The target was eukaryotic translation initiation factor 5A from Penicillium brevicompactum: MSDNDEFENNVAQTGEGQGATYSVPVSTLRKNGHVVIDGRPCRLLQVSTTTEGSDLVAEDLFTDQEIEASLPSDATVNVPTVSRKDYQLVNVDDDEGMLNLQDIEGTPRDDIRIPNGTLGDQIKADFADGKDLVVMILSAMGESKPISVREATKAE

The starting binder was a 122-residue nanobody: QVQLQESGGGLVQAGGSLRLSCAASGTIDSDNVMGWYRQAPGKERELVAGISYGGSTDYADSVKGRFTISRDNAKNTVYLQMNSLKPEDTAVYYCAVYRNIGGYKIRIIIYWGQGTQVTVSS

This is the structural model for those sequences.
Amino acid sequence: MSDNDEFENNVAQTGEGQGATYSVPVSTLRKNGHVVIDGRPCRLLQVSTTTEGSDLVAEDLFTDQEIEASLPSDATVNVPTVSRKDYQLVNVDDDEGMLNLQDIEGTPRDDIRIPNGTLGDQIKADFADGKDLVVMILSAMGESKPISVREATKAE
Amino acid sequence: QVQLQESGGGLVQAGGSLRLSCAASGTIDSDNVMGWYRQAPGKERELVAGISYGGSTDYADSVKGRFTISRDNAKNTVYLQMNSLKPEDTAVYYCAVYRNIGGYKIRIIIYWGQGTQVTVSS
């Protein structure tokens, strides 16, 4: 038992895309939902619930660390507000390993790392090919990462 | 970066015994637990047994008294002696390295093995 502090409800209501969390009964958790475990925003891979409690298998949204947790049936847990936002890709800074992005209002965002794996490879290749790219950024609890890329349409 | 390699699985008649081994390719941090999970077809993966660097053990209720976990820290190897096997022990057995926090209510999985099949016939 982690002394229950990691499951304490600290934002009960509005957690809407501002890094906030909100509290729910553990019994409402389901596969592909989200939960805060050990201060980390996670996606639920498995939820096994009995009258004795719930056993969770989850994956950290940002580090991909697999985490298992066992909770009593009367527990409450925090759930992160997860947001998704599209940005135009302005440049790929290979020297720093960063994406230079801007939102629809032209506000720059340069603190997002080039993702590992096929997504990062695709972003770099498509940008080098001269494509006009839109990158979707997933955010939760003050952290952000790219989750997809697409070629911009005429309406954008 | 550490690889876990299981061995010792196979087909055995009910009441029989098998000994699983899992060797790590490198040093395992002394605050990490080595252990065994299993997954039967159509079922969720479950922890079977774990052993700390210092030798403290934990077992699933379903295997207590029948299975014994042991560890050779110099070889970075963990063993699972499985006695009095039953058909319900049939599963793929996975070696794992994990860290407990929160008084063992949270497990952080660091490495998984590839798995070894154990089949217990009636």

The site centered on a target strand running from Gln65 to Ser70, where acidic Glu66 and Glu68 flank hydrophobic Ile67, with Ile37 and the loop residue Asp38 nearby. Numbering is sequential along each chain and follows no antibody scheme.

The binder's CDR3 lay along this strand, with Lys105, Arg107 and Ile109 pairing backbone to backbone with target Ser70, Glu68 and Glu66, respectively. From the framework, Tyr37, Trp112 and Glu44 hydrogen-bonded to target Glu68, Glu66 and Ser48. All structures and binding outcomes here were predicted, and none was measured. Each variant was built on the best design so far, the incumbent, and judged against it.

## Variant 1: I109T

Modeling suggested that I109T greatly loosened binding relative to the incumbent. In CDR3, Ile109 had packed against target Glu66 while its backbone bonded to Gln65 and Glu66. With threonine, the binder could not be placed reliably. Threonine keeps the branched shape but is smaller and polar, so the position probably needed nonpolar bulk.

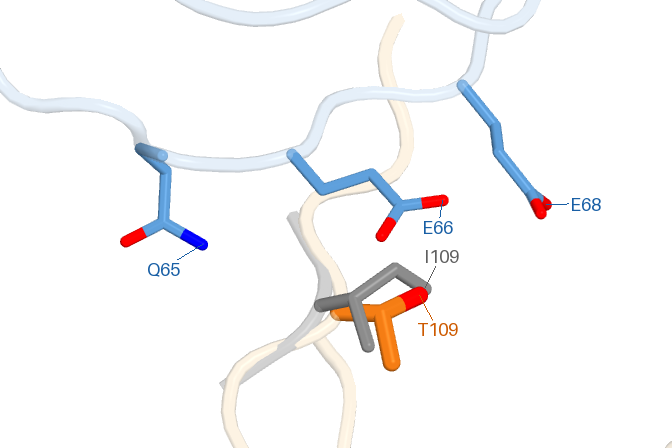
I109T laid onto the incumbent's pose, with the old side chain gray, the new one orange, and target Gln65, Glu66 and Glu68 blue. Each close-up shows one of several predicted models, with close polar atoms joined by dashes; some don't hold up in repeat predictions, and the text doesn't count them.

## Variant 2: I106L/R107Y

The predicted affinity of I106L/R107Y was far lower than the incumbent's. Binder Ile106 had rested against target Ile37, and its CDR3 neighbor Arg107 had formed a salt bridge with target Glu68. No convincing complex emerged. Losing the charge pair was a plausible cause, though the leucine's share was unknown.

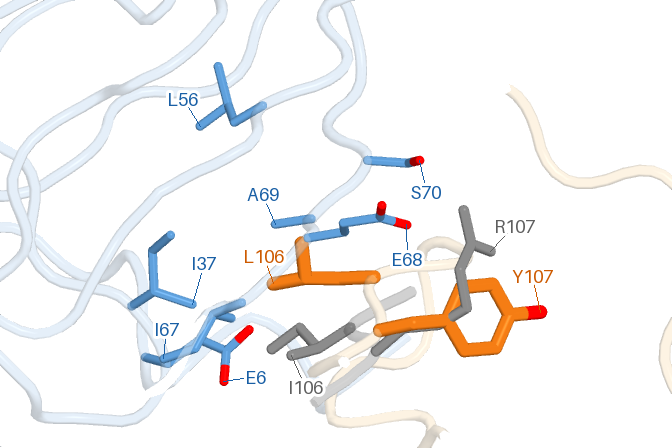
I106L/R107Y superimposed on the incumbent's pose, among target residues including Ile37, Ile67, Glu68 and Ser70.

## Variant 3: I110L

Versus the incumbent, I110L was predicted to be about as good a binder, and it was not kept. Either side chain at this CDR3 position only grazed target Gln65. Binder Ile109 picked up packing against target Glu68, with no evident benefit.

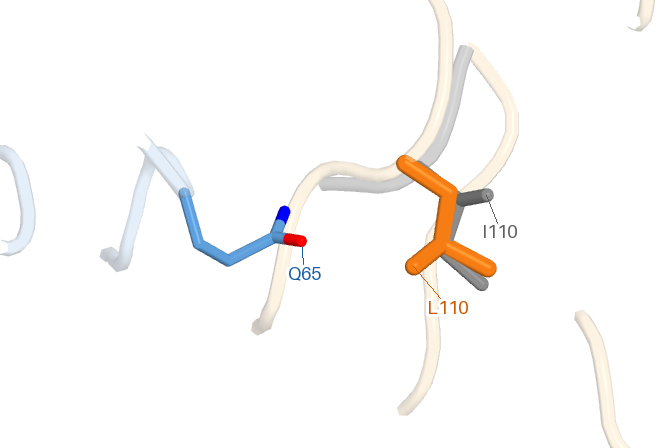
I110L beside target Gln65.

## Variant 4: I109L/I110L

Against the target, I109L/I110L was computed to perform better than the incumbent, and both changes were carried forward. Binder Leu109 preserved the backbone bonds to target Gln65 and Glu66 and lay against both Glu66 and Glu68.

Since I110L alone had been neutral, the gain probably came from Leu109, whose shape may better fit the aliphatic stems of the glutamates. Touching Glu68 was not a sufficient explanation, because Ile109 had done that in the previous variant.

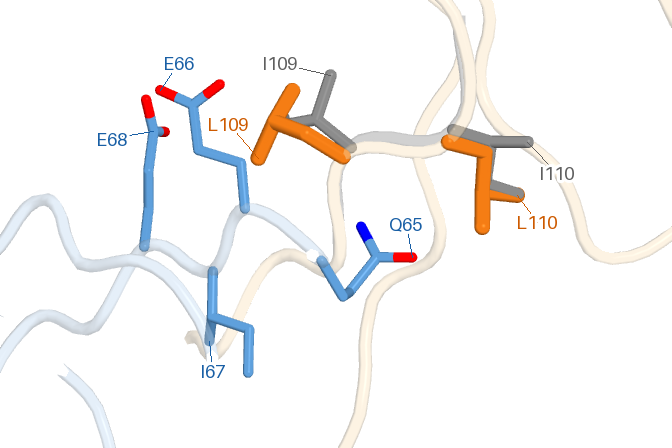
I109L/I110L with the target strand from Gln65 to Glu68.

## Variant 5: D29E/L109F

The modeled complex suggested that D29E/L109F loosened binding relative to the incumbent. Binder position 29, in CDR1, made no lasting contact with either acid in place. Phe109 still covered target Glu66 and Glu68 but lost the backbone hydrogen bond to Gln65. The ring may have displaced the main chain, although the two changes were not tested separately.

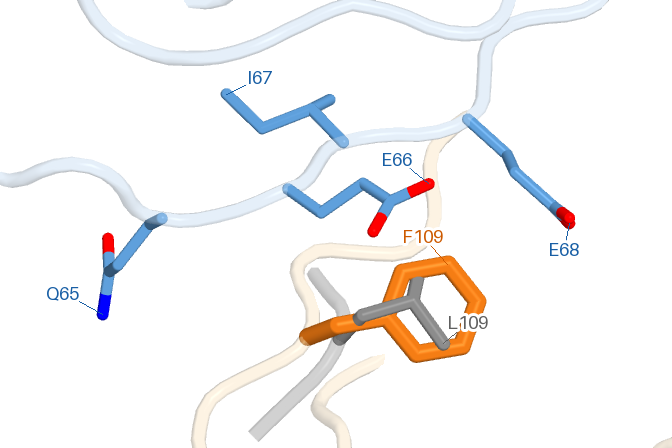
L109F with target Gln65, Glu66, Ile67 and Glu68.

## Variant 6: R107T

Compared with the incumbent, R107T had a much lower computed affinity. Binder Arg107 had held target Glu68 through both backbone pairing and a salt bridge, and the threonine variant found no dependable pose. Threonine generally suits strands, which pointed to the loss of arginine's charge and reach.

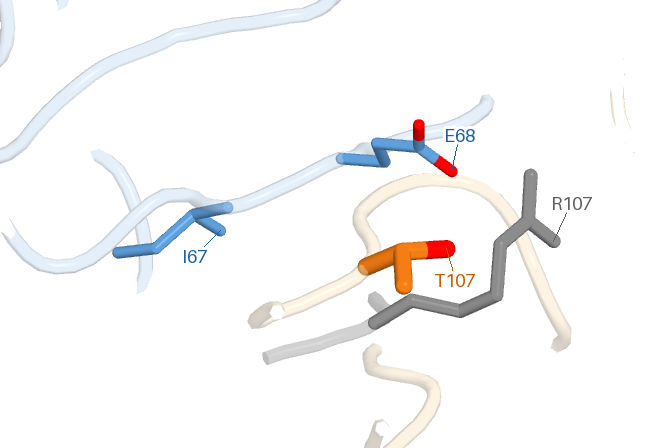
R107T laid onto the incumbent's pose beside target Ile67 and Glu68.

## Variant 7: I108V

I108V was expected to bind about as well as the incumbent, which stayed in place. In CDR3, Ile108 had packed against target Gln65 and Ile67, whereas the shorter valine reached only Gln65. Isoleucine's contact with Ile67 therefore seemed to contribute little.

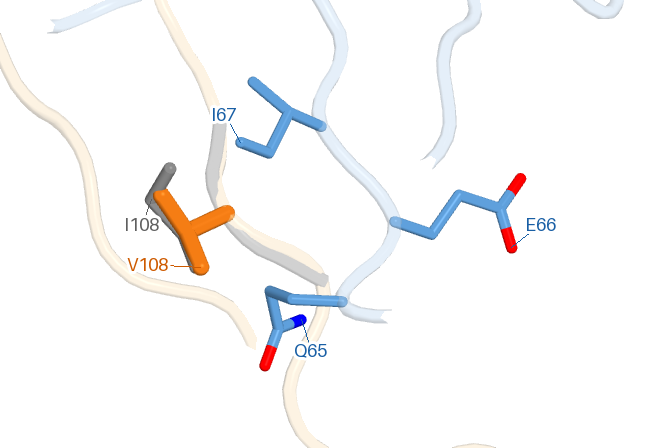
I108V with target Gln65, Glu66 and Ile67.

## Variant 8: K105N/L109R

In the prediction, K105N/L109R performed far worse against the target than the incumbent. Binder Lys105 had only brushed target Glu68 through Ser70 in this incumbent, while Leu109 had been closely seated on Glu66 and Glu68. The variant had no credible docked arrangement. Arginine might look attractive beside those acids, but losing leucine's nonpolar packing may have outweighed any attraction. The asparagine could also have contributed.

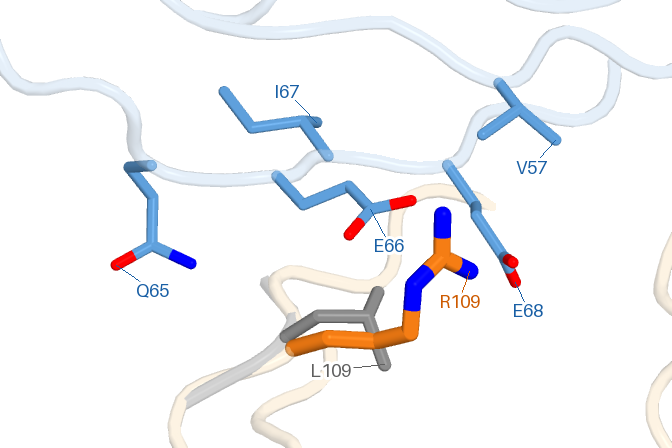
L109R superimposed on the incumbent's pose, with target Val57 and Gln65 through Glu68.

## Variant 9: N32L/V33T

The modeled complex suggested that N32L/V33T tightened binding, and this variant became the incumbent. Neither CDR1 position touched the target consistently, before or after, so their contacts did not explain the gain. An indirect effect on the binder's loops was possible, but neither change could be credited alone.

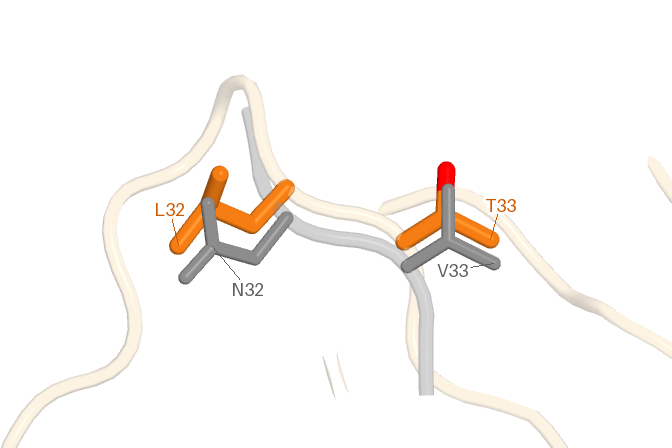
N32L/V33T, with no target residue near enough to draw.

## Variant 10: K105W

The predicted affinity of K105W was lower than that of the incumbent. Binder Trp105 retained lysine's backbone hydrogen bond with target Ser70 and added packing against Ser70, Leu71 and Pro72. The extra contact did not pay, perhaps because a positive charge suited this acidic surface better than a bulky ring.

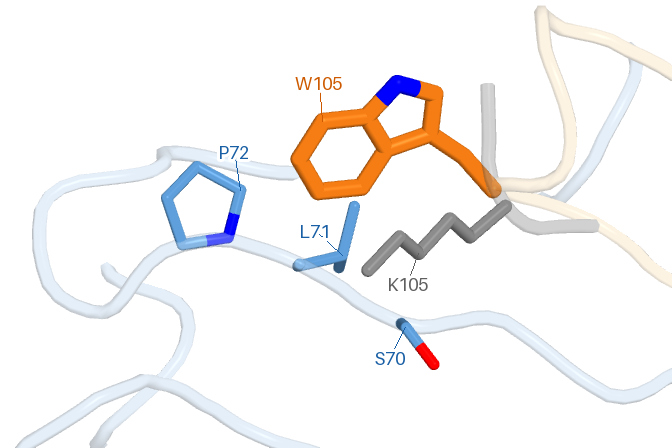
K105W with target Ser70, Leu71 and Pro72.

## Variant 11: R107H

Versus the incumbent, R107H was predicted to be much the weaker binder. Where binder Arg107 had bridged to target Glu68, histidine left the complex poorly defined. Being shorter and mostly uncharged at neutral pH, it presumably could not sustain that ion pair.

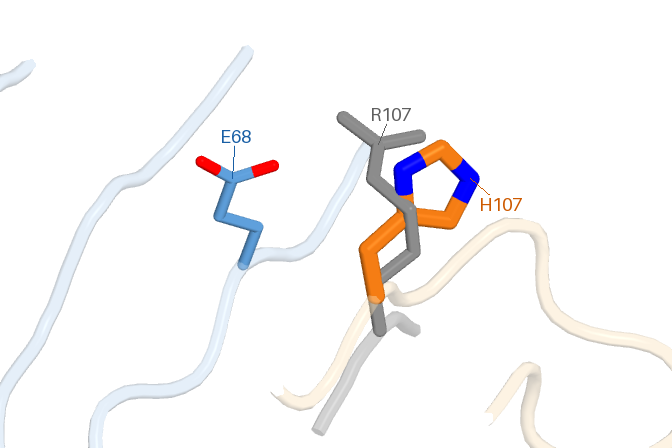
R107H laid onto the incumbent's pose beside target Glu68.

## Variant 12: K105D/L110P

Against the target, K105D/L110P was computed to perform far worse than the incumbent. Binder Lys105 had paired with the backbone of target Ser70, and Leu110 had only skimmed target Gln65. No trustworthy pose remained, and either change could have been responsible. Aspartate brings negative charge toward an acidic site, while proline constrains the backbone right beside the paired stretch of CDR3.

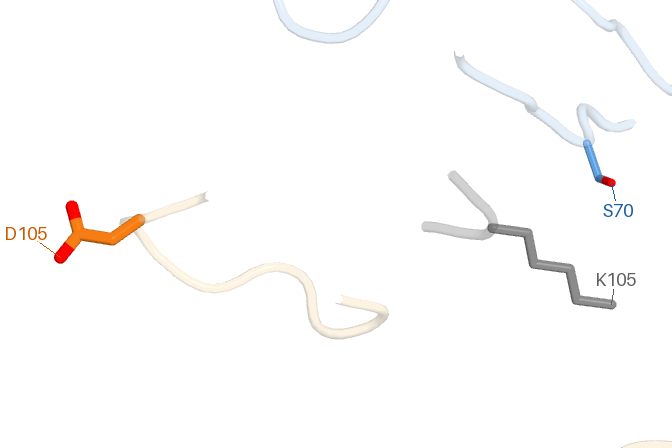
K105D superimposed on the incumbent's pose beside target Ser70.

## Variant 13: I101Y/I108L

Modeling suggested that I101Y/I108L weakened binding relative to the incumbent. In CDR3, Tyr101 packed against target Asp38, which Ile101 had scarcely reached in the incumbent. Binder Leu108 kept target Ile67 but let go of Gln65. Since valine had kept Gln65 and lost Ile67 without penalty, Gln65 may have been the more valuable partner, though the tyrosine confounded the comparison.

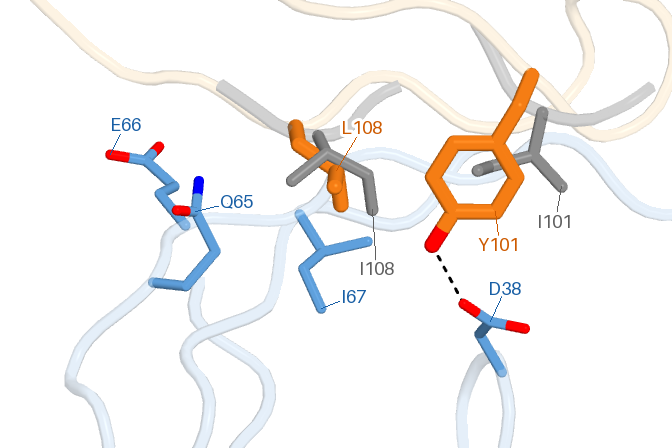
I101Y/I108L with target Asp38, Gln65, Glu66 and Ile67.

## Variant 14: R107Y

The computed affinity of R107Y fell far below the incumbent's. Tyrosine could not reproduce the salt bridge from binder Arg107 to target Glu68, and the model settled on no reliable placement. This change could thus have accounted for the earlier I106L/R107Y result by itself, leaving the effect of Leu106 open.

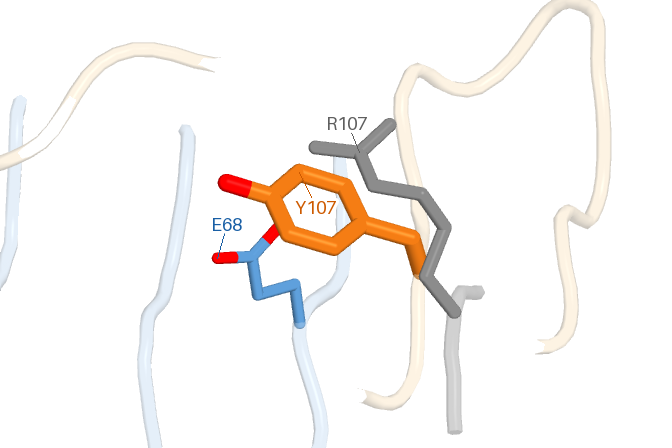
R107Y laid onto the incumbent's pose beside target Glu68.

## Variant 15: R107Y/I108L

Next to the incumbent, R107Y/I108L was expected to be a far weaker binder. It replaced both the arginine that bridged to target Glu68 and the isoleucine lying on target Gln65 and Ile67. The pose was too uncertain to read new contacts from, and leucine evidently did not compensate for the tyrosine.

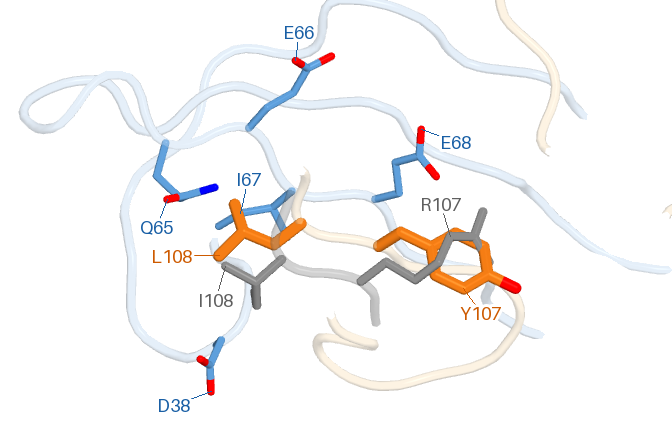
R107Y/I108L superimposed on the incumbent's pose, with target Asp38 and Gln65 through Glu68.

## Variant 16: R107W/I108Q

R107W/I108Q was predicted to perform much worse against the target than the incumbent. Tryptophan removed the charge facing target Glu68, and glutamine put a polar amide where binder Ile108 had met target Gln65 and Ile67. The docking was again unresolved. Loss of arginine was probably enough, so little could be concluded about the glutamine.

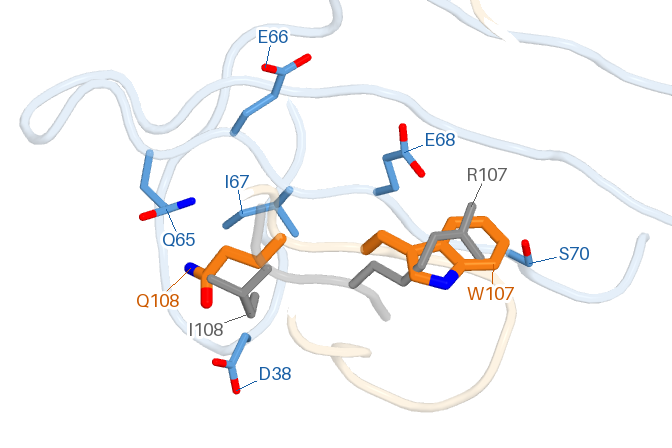
R107W/I108Q laid onto the incumbent's pose, with target Asp38, Gln65 through Glu68, and Ser70.

## Variant 17: I108Y

The modeled complex suggested that I108Y tightened binding relative to the incumbent, and the change was kept. Binder Tyr108 preserved isoleucine's packing against target Gln65 and Ile67 and extended to Asp38, both packing against it and forming a hydrogen bond. The ring seemed to supply the nonpolar surface, while its hydroxyl offered a plausible partner for the acidic loop residue.

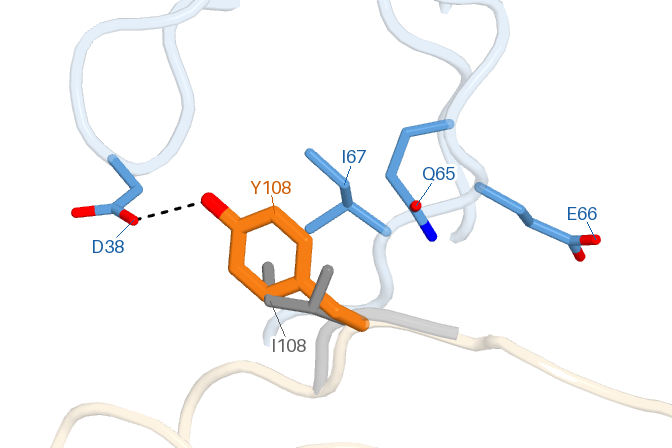
I108Y with target Asp38, Gln65, Glu66 and Ile67.

## Variant 18: R107A/L109I

The predicted affinity of R107A/L109I was far lower than the incumbent's. Binder Arg107 had packed against target Glu68 as well as bridging to it, and Leu109 had covered target Glu66 and Glu68. The variant gave no well-defined complex. Because Ile109 had supported a pose in the starting design, truncating the arginine was the likelier main cause.

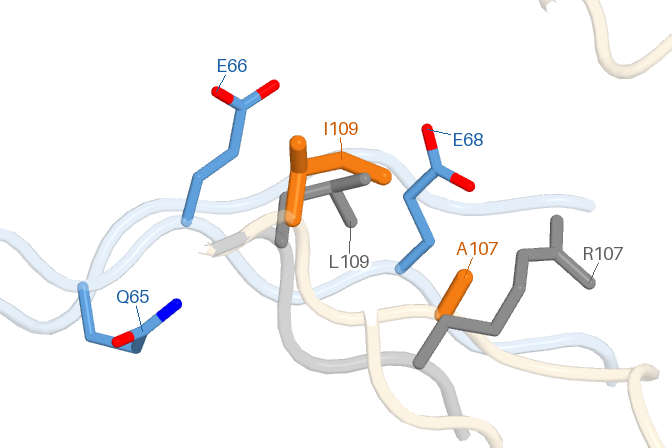
R107A/L109I superimposed on the incumbent's pose, with target Gln65, Glu66 and Glu68.

## The resulting design

The best design overall carried N32L/V33T/I108Y/I109L/I110L: QVQLQESGGGLVQAGGSLRLSCAASGTIDSDLTMGWYRQAPGKERELVAGISYGGSTDYADSVKGRFTISRDNAKNTVYLQMNSLKPEDTAVYYCAVYRNIGGYKIRYLLYWGQGTQVTVSS

It was predicted to bind far better than the starting nanobody, with moderate confidence in the modeled interface. CDR3 still paired with the target strand. In the framework, Tyr37 kept its hydrogen bond to target Glu68, Glu44 lay against target Gln46, and Arg45 formed salt bridges with target Glu66 and Glu68.

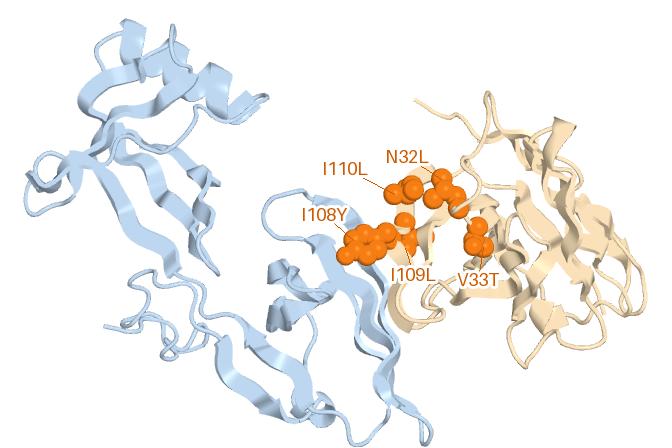
The whole final complex, with the target pale blue, the binder pale orange, and side chains that differ from the start as orange spheres.

## What this target wants

The predictions favored a CDR3 that paired its backbone with the target strand through binder positions 105, 107 and 109. The clearest preference was for arginine at 107, opposite target Glu68, since every variant lacking it fared far worse. Binder position 109 did best with leucine across target Glu66 and Glu68, and position 108 with tyrosine, which held target Gln65 and Ile67 while reaching Asp38. Lysine remained the best residue tried at binder position 105, and Ile106 supplied a nonpolar contact with target Ile37. Away from the interface, the CDR1 pair Leu32 and Thr33 was favored for reasons that stayed unclear.

The predictions argued against replacing binder Arg107 or putting tryptophan at 105 or threonine at 109. Less directly, because they came in paired changes, they also disfavored arginine or phenylalanine at 109, asparagine or aspartate at 105, and proline at 110. Added contact alone was a poor guide, and the favored designs kept the backbone pairing and the salt bridge to target Glu68 while refining the side chains around them.